Side-chain variants of a nanobody against ribosomal protein uL24

Target, large ribosomal subunit protein uL24: MESGKLLKTKIRVGDNVVVISGASAGKRGKVLAINKEKGRVVVEGVNKRDKYLRPSQANPQGGKVNIEFPIHISNVMYFCDRCKKGTRIGIQVKDNNKTRVCKGCGKSIDK

Starting nanobody: EVQLVESGGGLVKPGGSLRLSCAASGFTFEGYRMAWFRQAPGKEREFVSAIDLIGSTTYADSVKGRFTISRDNAKNSLYLQMNSLRAEDTAVYYCAAGHVFDEDIYDIRGWAYWGQGTLVTVSS

The predicted pose of the binder on its target:
């Protein structure tokens, strides 16, 4: 039973990640959305399924769209393009400023 | 490659109108919710309006009744019709695209794709 506590993660929307387990293992993509309360993440190009749309003024014919559905955030790691693999994210503190760094190579993730 | 390109900004007198456009490419436009944000000089980027996949719209209180968001999925385009413009509407306006599973439309951190912005100046 979940206690209602928020899942803590260093991954942010916009990060490049790799899926490390499950049916989509090995796939990479940009994080499109994060739900910290449920520990879910949406990754570009990963876990695409049909979502059915009712007819509306914006889409009078209705229909379906094929879009990414959430996966559990434990199934992804930050993908470092310098290390060429999934890595853990570290925090570097300099002058009371925190920045995210790749623990594999030490390079900054944040711009 | 995903691109969002805004256009239609310019100088307009108070009470005037402008229509902003955002041309989208590189993703399945109809599967994303879309929004306009704006950033005045020296201020944080703030939510203006959003439209979801089925055309349901949300507006910041400061623009309700004056601005109208719309989308044309056939043209991969997002629009903002701005009427009754005021000096406080002066800002760079940004087009954004977000995934439907992110529930906080007001927070800039929940939007995955951004345009470069178009400047709107409301001045006599």
């Amino acid at each position: 039973m979940e206690s209602g506590k928020l899942l803590k993660t260093k991954i942010r929307v916009g990060d490049n990640v790799v899926v490390i387990s499950g049916a989509s293992a090995g796939k990479r993509g940009k994080v499109l959305a994060i739900n910290k309360e449920k520990g879910r993440v949406v990754v570009e190009g990963v876990n695409k399924r049909d979502k059915y749309l009712r007819p509306s003024q914006a889409n009078p014919q209705g229909g379906k769209v094929n879009i990414e559905f959430p996966i559990h955030i434990s199934n992804v790691m930050y993908f470092c393009d310098r290390c060429k693999k999934g890595t853990r994210i570290g925090i570097q503190v300099k002058d009371n400023n925190k920045t995210r760094v790749c623990k594999g190579c030490g390079k900054s993730i944040d711009k | 490659e995903v691109q969002l390109v805004e256009s239609g900004g310019g100088l307009v007198k108070p009470g005037g109108s402008l229509r902003l456009s955002c041309a989208a490419s590189g993703f399945t436009f109809e599967g994303y919710r879309m929004a306009w944000f704006r950033q005045a000089p020296g201020k944080e980027r703030e939510f203006v309006s959003a439209i979801d996949l089925i055309g349901s719209t949300t507006y910041a209180d400061s623009v309700k009744g004056r601005f109208t968001i719309s989308r044309d999925n056939a043209k991969n385009s997002l629009y903002l019709q701005m009427n009754s413009l005021r000096a406080e509407d002066t800002a760079v306006y940004y087009c954004a695209a977000g995934h439907v599973f992110d529930e906080d439309i007001y927070d800039i951190r929940g939007w995955a794709y951004w345009g470069q912005g178009t400047l709107v100046t409301v001045s006599s």

The site lies mostly on the target's strands and extends into its loops. The binder's third complementarity-determining region (CDR3) covers a hydrophobic patch of target Leu32, Val42, Phe69 and Pro70, and also meets the charged Lys30, Glu44, Lys51 and Glu68. CDR1 rests on target Val65, and CDR2 lies near target Leu53 and Ser56. Residues are numbered sequentially along each chain, without an antibody numbering scheme.

All structures and outcomes here are computed predictions, untested by experiment. Each candidate is compared with the reference, the best design so far, which at first is the starting nanobody.

The first candidate carries H99F in CDR3. Binder His99 lies against target Leu32, Val42 and Glu68, and hydrogen bonds to both the side chain and backbone of Glu68. The candidate is predicted to bind worse and is set aside. It has no reliable modelled position, but phenylalanine's ring cannot make those hydrogen bonds, which probably explains the loss.

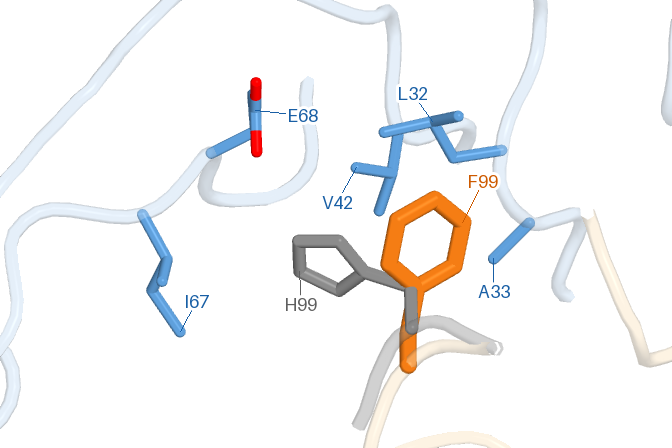
H99F laid onto the reference pose near target Leu32, Val42 and Glu68, with the old side chain gray, the new one orange and target residues blue. The close-ups each come from a single predicted structure, whose polar contacts are dashed; a bond that most other predictions lack is treated as absent in the text.

Y113I replaces a CDR3 tyrosine that touches target Lys30 and Leu32 and hydrogen bonds to Glu44. The modelled interaction gets weaker, and the new contacts are uncertain. Isoleucine is hydrophobic, but its short, branched side chain likely covers this surface less well than a flat ring.

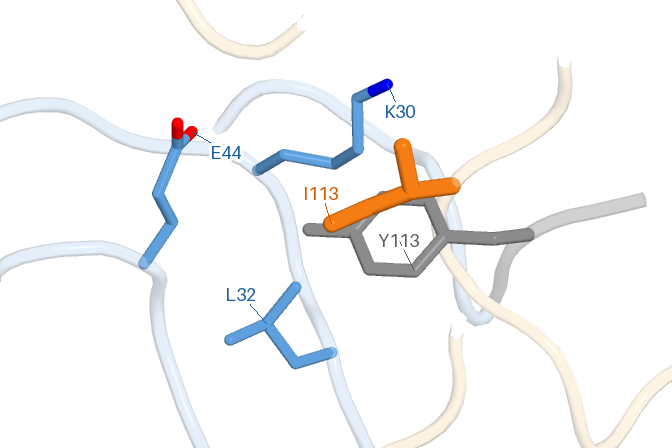
Y113I beside target Lys30, Leu32 and Glu44.

In CDR1, E30F changes a glutamate that rests on target Val65. This candidate scores below the reference and cannot be placed with confidence. Phenylalanine might seem a natural partner for valine, but there may be too little room for its ring.

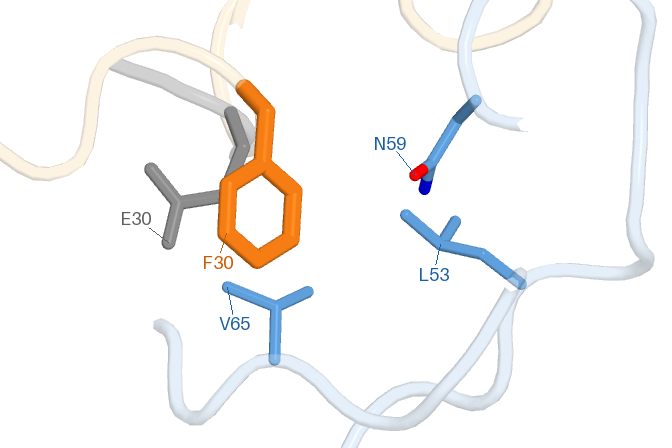
E30F with target Leu53, Asn59 and Val65.

W111F and Y113W come together in CDR3. Binder Trp111 only grazes target Val13, while Tyr113 meets target Lys30, Leu32 and Glu44. The pair is expected to hurt binding. No dependable arrangement emerges, and either the smaller ring at 111 or the larger one at 113 could be responsible.

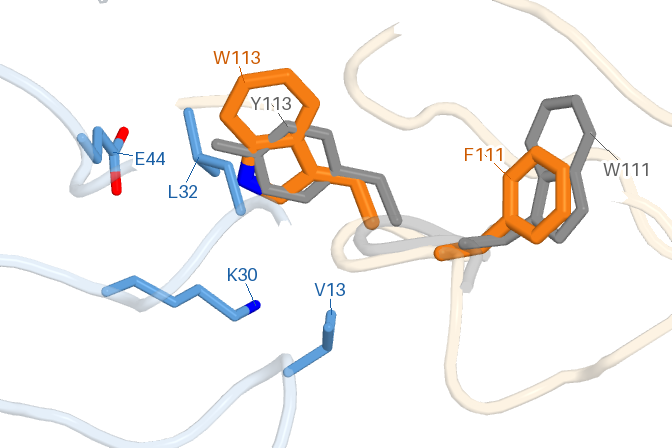
W111F and Y113W with target Val13, Lys30, Leu32 and Glu44.

Y113N puts a small amide in place of the same tyrosine, the partner of target Lys30, Leu32 and Glu44. The nanobody is predicted to bind more weakly, and its placement is unclear. Asparagine can form hydrogen bonds, but probably lacks the reach and packing surface of the ring.

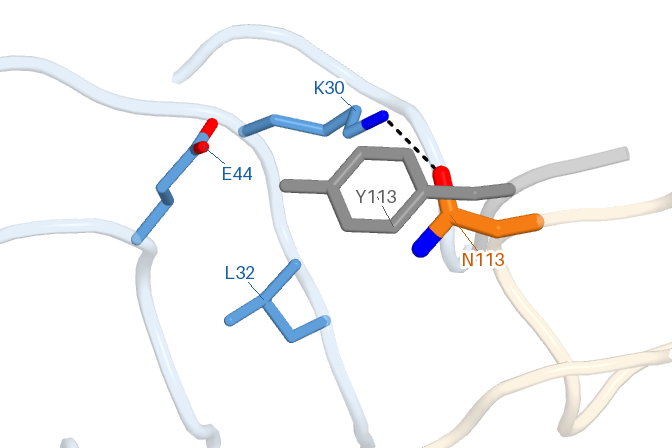
Y113N near target Lys30, Leu32 and Glu44.

In CDR2, I54Y replaces an isoleucine that touches target Ser56 and hydrogen bonds to it through the binder's backbone. The candidate is predicted to bind better and becomes the reference. Tyr54 lies against target Arg54 and Ser56, without that hydrogen bond. Elsewhere, binder Tyr113 gains packing against target Glu44, and binder Leu53 loses touch with target Leu53. The ring's broader contact with the target loop plausibly outweighs the losses.

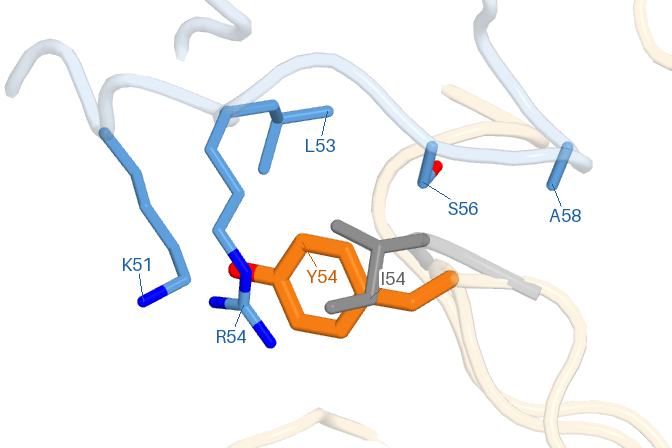
I54Y alongside target Leu53, Arg54 and Ser56.

The next candidate combines I108P and G110D in CDR3. Binder Ile108 has no consistent contact with the target, and Gly110 merely brushes target Val13. The modelled interaction gets stronger, and both mutations are carried forward. Pro108 and Asp110 touch the target as little as their predecessors, so contacts do not explain the gain. Adding proline and removing glycine both restrict a backbone and might steady the loop, but neither mutation can be credited alone.

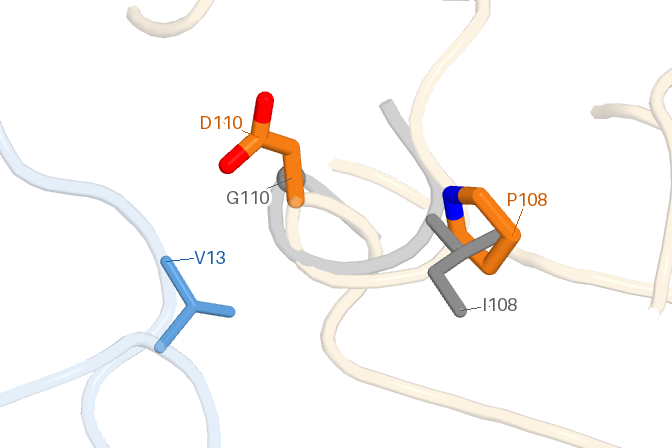
I108P and G110D with target Val13.

F101Q and A112F alter two more CDR3 residues. In the reference, Phe101 sits against target Ala33, Asn35, Val42 and Pro70, while Ala112 touches target Leu32 and makes a backbone hydrogen bond to Lys30. The candidate scores far below the reference, with no trustworthy pose. Glutamine may give up hydrophobic packing, phenylalanine at 112 may crowd a close backbone approach, or both may happen.

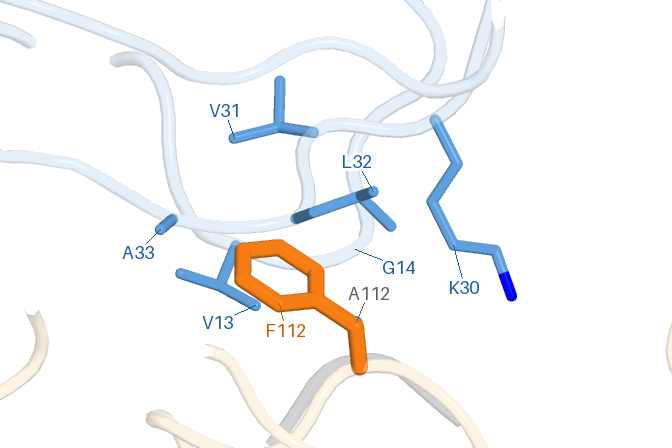
A112F laid onto the reference pose near target Lys30, Val31 and Leu32.

Y54R exchanges the CDR2 tyrosine, which in the current reference contacts target Leu53, Arg54 and Ser56. Predicted binding is much worse. The arginine's contacts cannot be assigned, but bringing a positive charge near target Arg54 and Lys51 could cause repulsion.

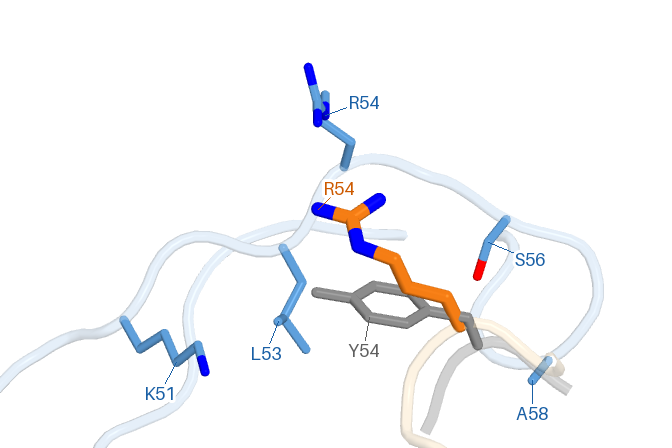
Y54R with target Lys51, Leu53, Arg54 and Ser56.

In CDR1, T28Y and E30S change two residues that both lean on target Val65. The modelled interaction becomes much weaker, and the geometry of the complex is uncertain. Tyrosine may be too bulky or serine too short to preserve the fit around the valine; their effects cannot be separated.

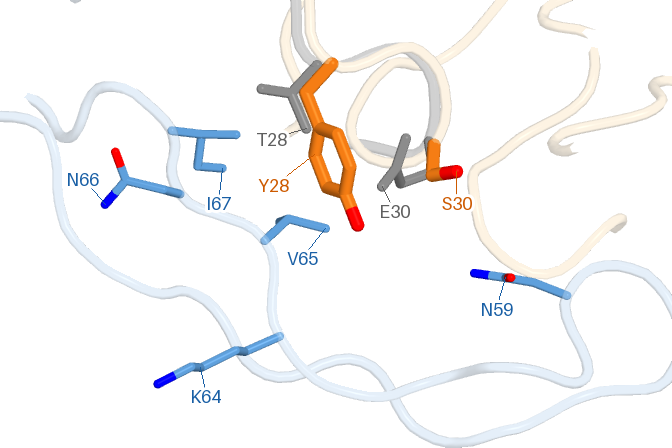
T28Y and E30S around target Lys64, Val65 and Asn66.

Y113Q removes the ring that now lies against target Lys30, Leu32 and Glu44, along with the hydroxyl available to Glu44. This mutation is expected to hurt. Gln113 makes a hydrogen bond to target Lys30, but loses the packing and the bond to Glu44. A new polar contact apparently does not make up for the ring.

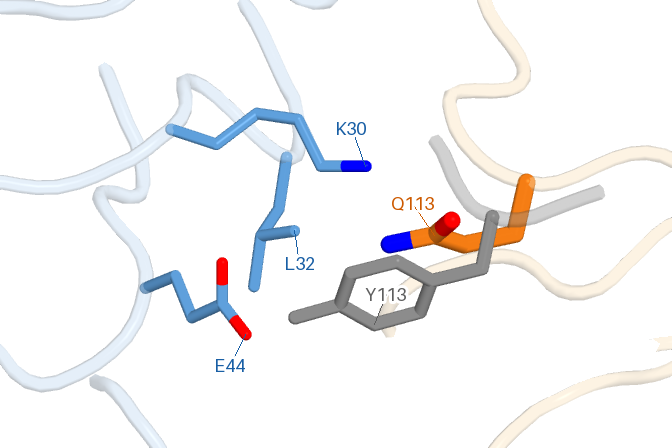
Y113Q next to target Lys30, Leu32 and Glu44.

R109K and A112G are chemically modest changes in CDR3. Binder Arg109 hardly reaches target Val13, whereas Ala112 contacts target Leu32 and bonds through its backbone to Lys30. The candidate is predicted to bind far more weakly and has no well-defined pose. Glycine removes the methyl group next to Leu32 and loosens the backbone, a plausible cause, although the lysine may contribute.

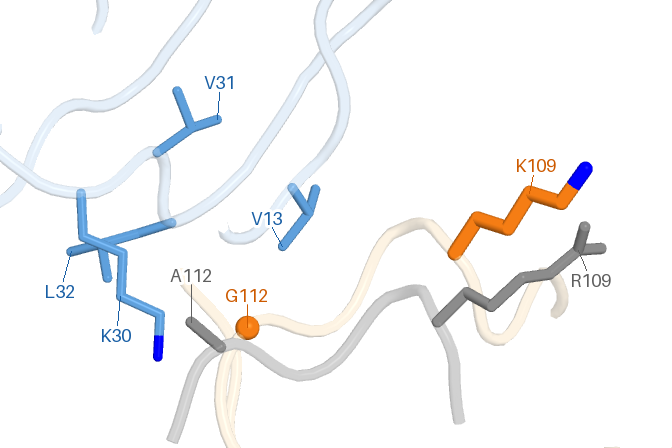
R109K and A112G with target Val13, Lys30 and Leu32.

D102L replaces a CDR3 aspartate that has only glancing contact with target Ala33. The candidate is predicted to bind far more tightly and becomes the reference. Leu102 itself still only skims Ala33, and the differences appear elsewhere. Binder His99 recovers packing and a hydrogen bond with target Glu68, both present at the start but missing from the preceding reference. Binder Glu103 gains a hydrogen bond to target Asn35, while Tyr113 loses its packing against target Glu44 but keeps the hydrogen bond. Replacing the charged side chain may let the loop settle so that its neighbors fit better.

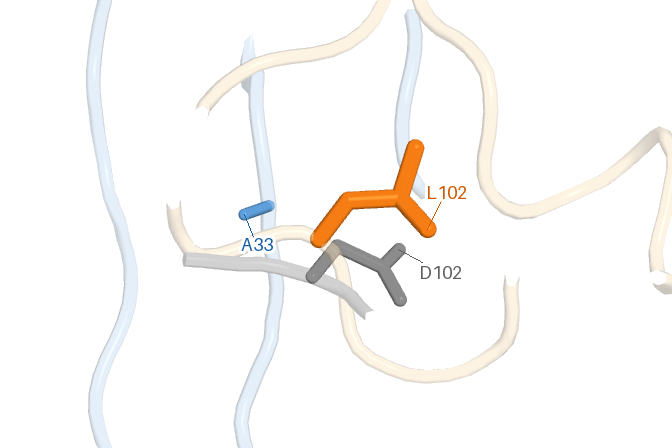
D102L beside target Ala33.

R109Y is next paired with Y113F. Binder Arg109 is at the fringe of target Val13, and Tyr113 touches target Lys30 and Leu32 while bonding to Glu44. Predicted binding is about the same, so the reference stays. Tyr109 remains peripheral, and Phe113 keeps the packing without the hydrogen bond. Unless the two mutations offset each other, this suggests that the ring at 113 matters more than its hydroxyl.

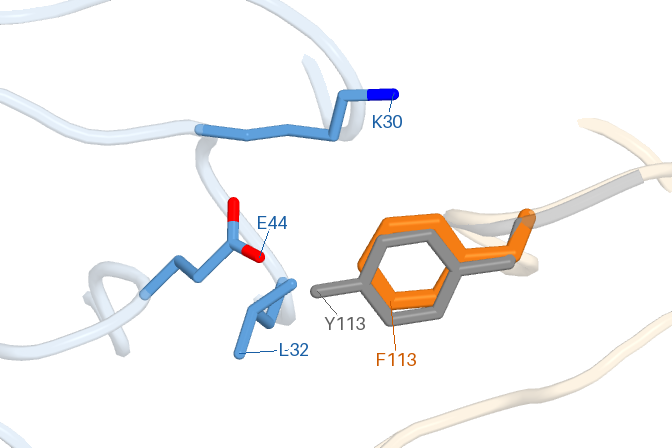
Y113F with target Lys30, Leu32 and Glu44.

Y54G and E103Q span CDR2 and CDR3. Binder Tyr54 covers target Leu53, Arg54 and Ser56, while Glu103 touches target Ile34 and Asn35 and hydrogen bonds to the latter. The candidate scores about level with the reference and is not kept. Gly54 makes only faint contact with target Ser56, Gln57 and Ala58, and Gln103 keeps both interactions with Asn35 but leaves Ile34. The ring at 54 thus seems dispensable in this setting, which suggests that Y54R suffers more from adding arginine than from losing tyrosine.

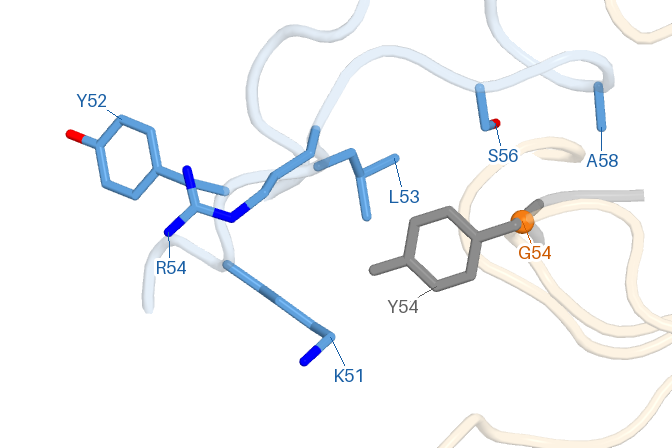
Y54G near target Leu53, Arg54, Ser56 and Ala58.

R109D reverses the charge of the CDR3 arginine that grazes target Val13. The modelled interaction is essentially unchanged, and the reference stands. Asp109 is just as marginal a contact, which probably explains why its charge matters so little.

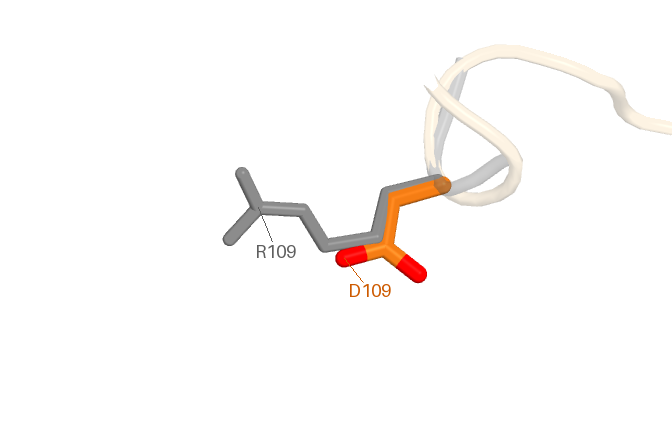
R109D, with no target residue close enough to be drawn.

The best design overall carries I54Y, D102L, I108P and G110D. It is predicted to bind far better than the start, and its interface is modelled with confidence.

Final nanobody: EVQLVESGGGLVKPGGSLRLSCAASGFTFEGYRMAWFRQAPGKEREFVSAIDLYGSTTYADSVKGRFTISRDNAKNSLYLQMNSLRAEDTAVYYCAAGHVFLEDIYDPRDWAYWGQGTLVTVSS

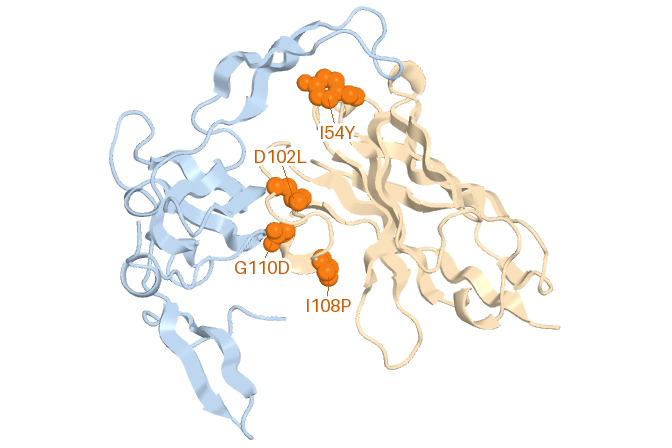
The whole final complex, with the target pale blue, the binder pale orange and side chains that differ from the start as orange spheres.

Against this target, the predictions favor a binder whose CDR3 carries the interface. That means histidine at 99 to hydrogen bond with target Glu68, and a six-membered aromatic ring at 113 over target Lys30 and Leu32. Paired mutations also suggest keeping phenylalanine at 101 on target Val42, Phe69 and Pro70, alanine at 112 against target Leu32, and glutamate or glutamine at 103 for target Asn35. Residues that scarcely meet the target count too: leucine is strongly favored over aspartate at 102, and Pro108 and Asp110 are favored as a pair, while position 109 accepts either charge.

Outside CDR3, the predictions favor retaining binder Thr28 and Glu30 near target Val65, and tyrosine over isoleucine at 54, though glycine there is tolerated alongside Gln103. They argue against arginine at 54, phenylalanine at 30 or 99, and non-aromatic side chains at 113, and less certainly against making residue 112 either larger or smaller.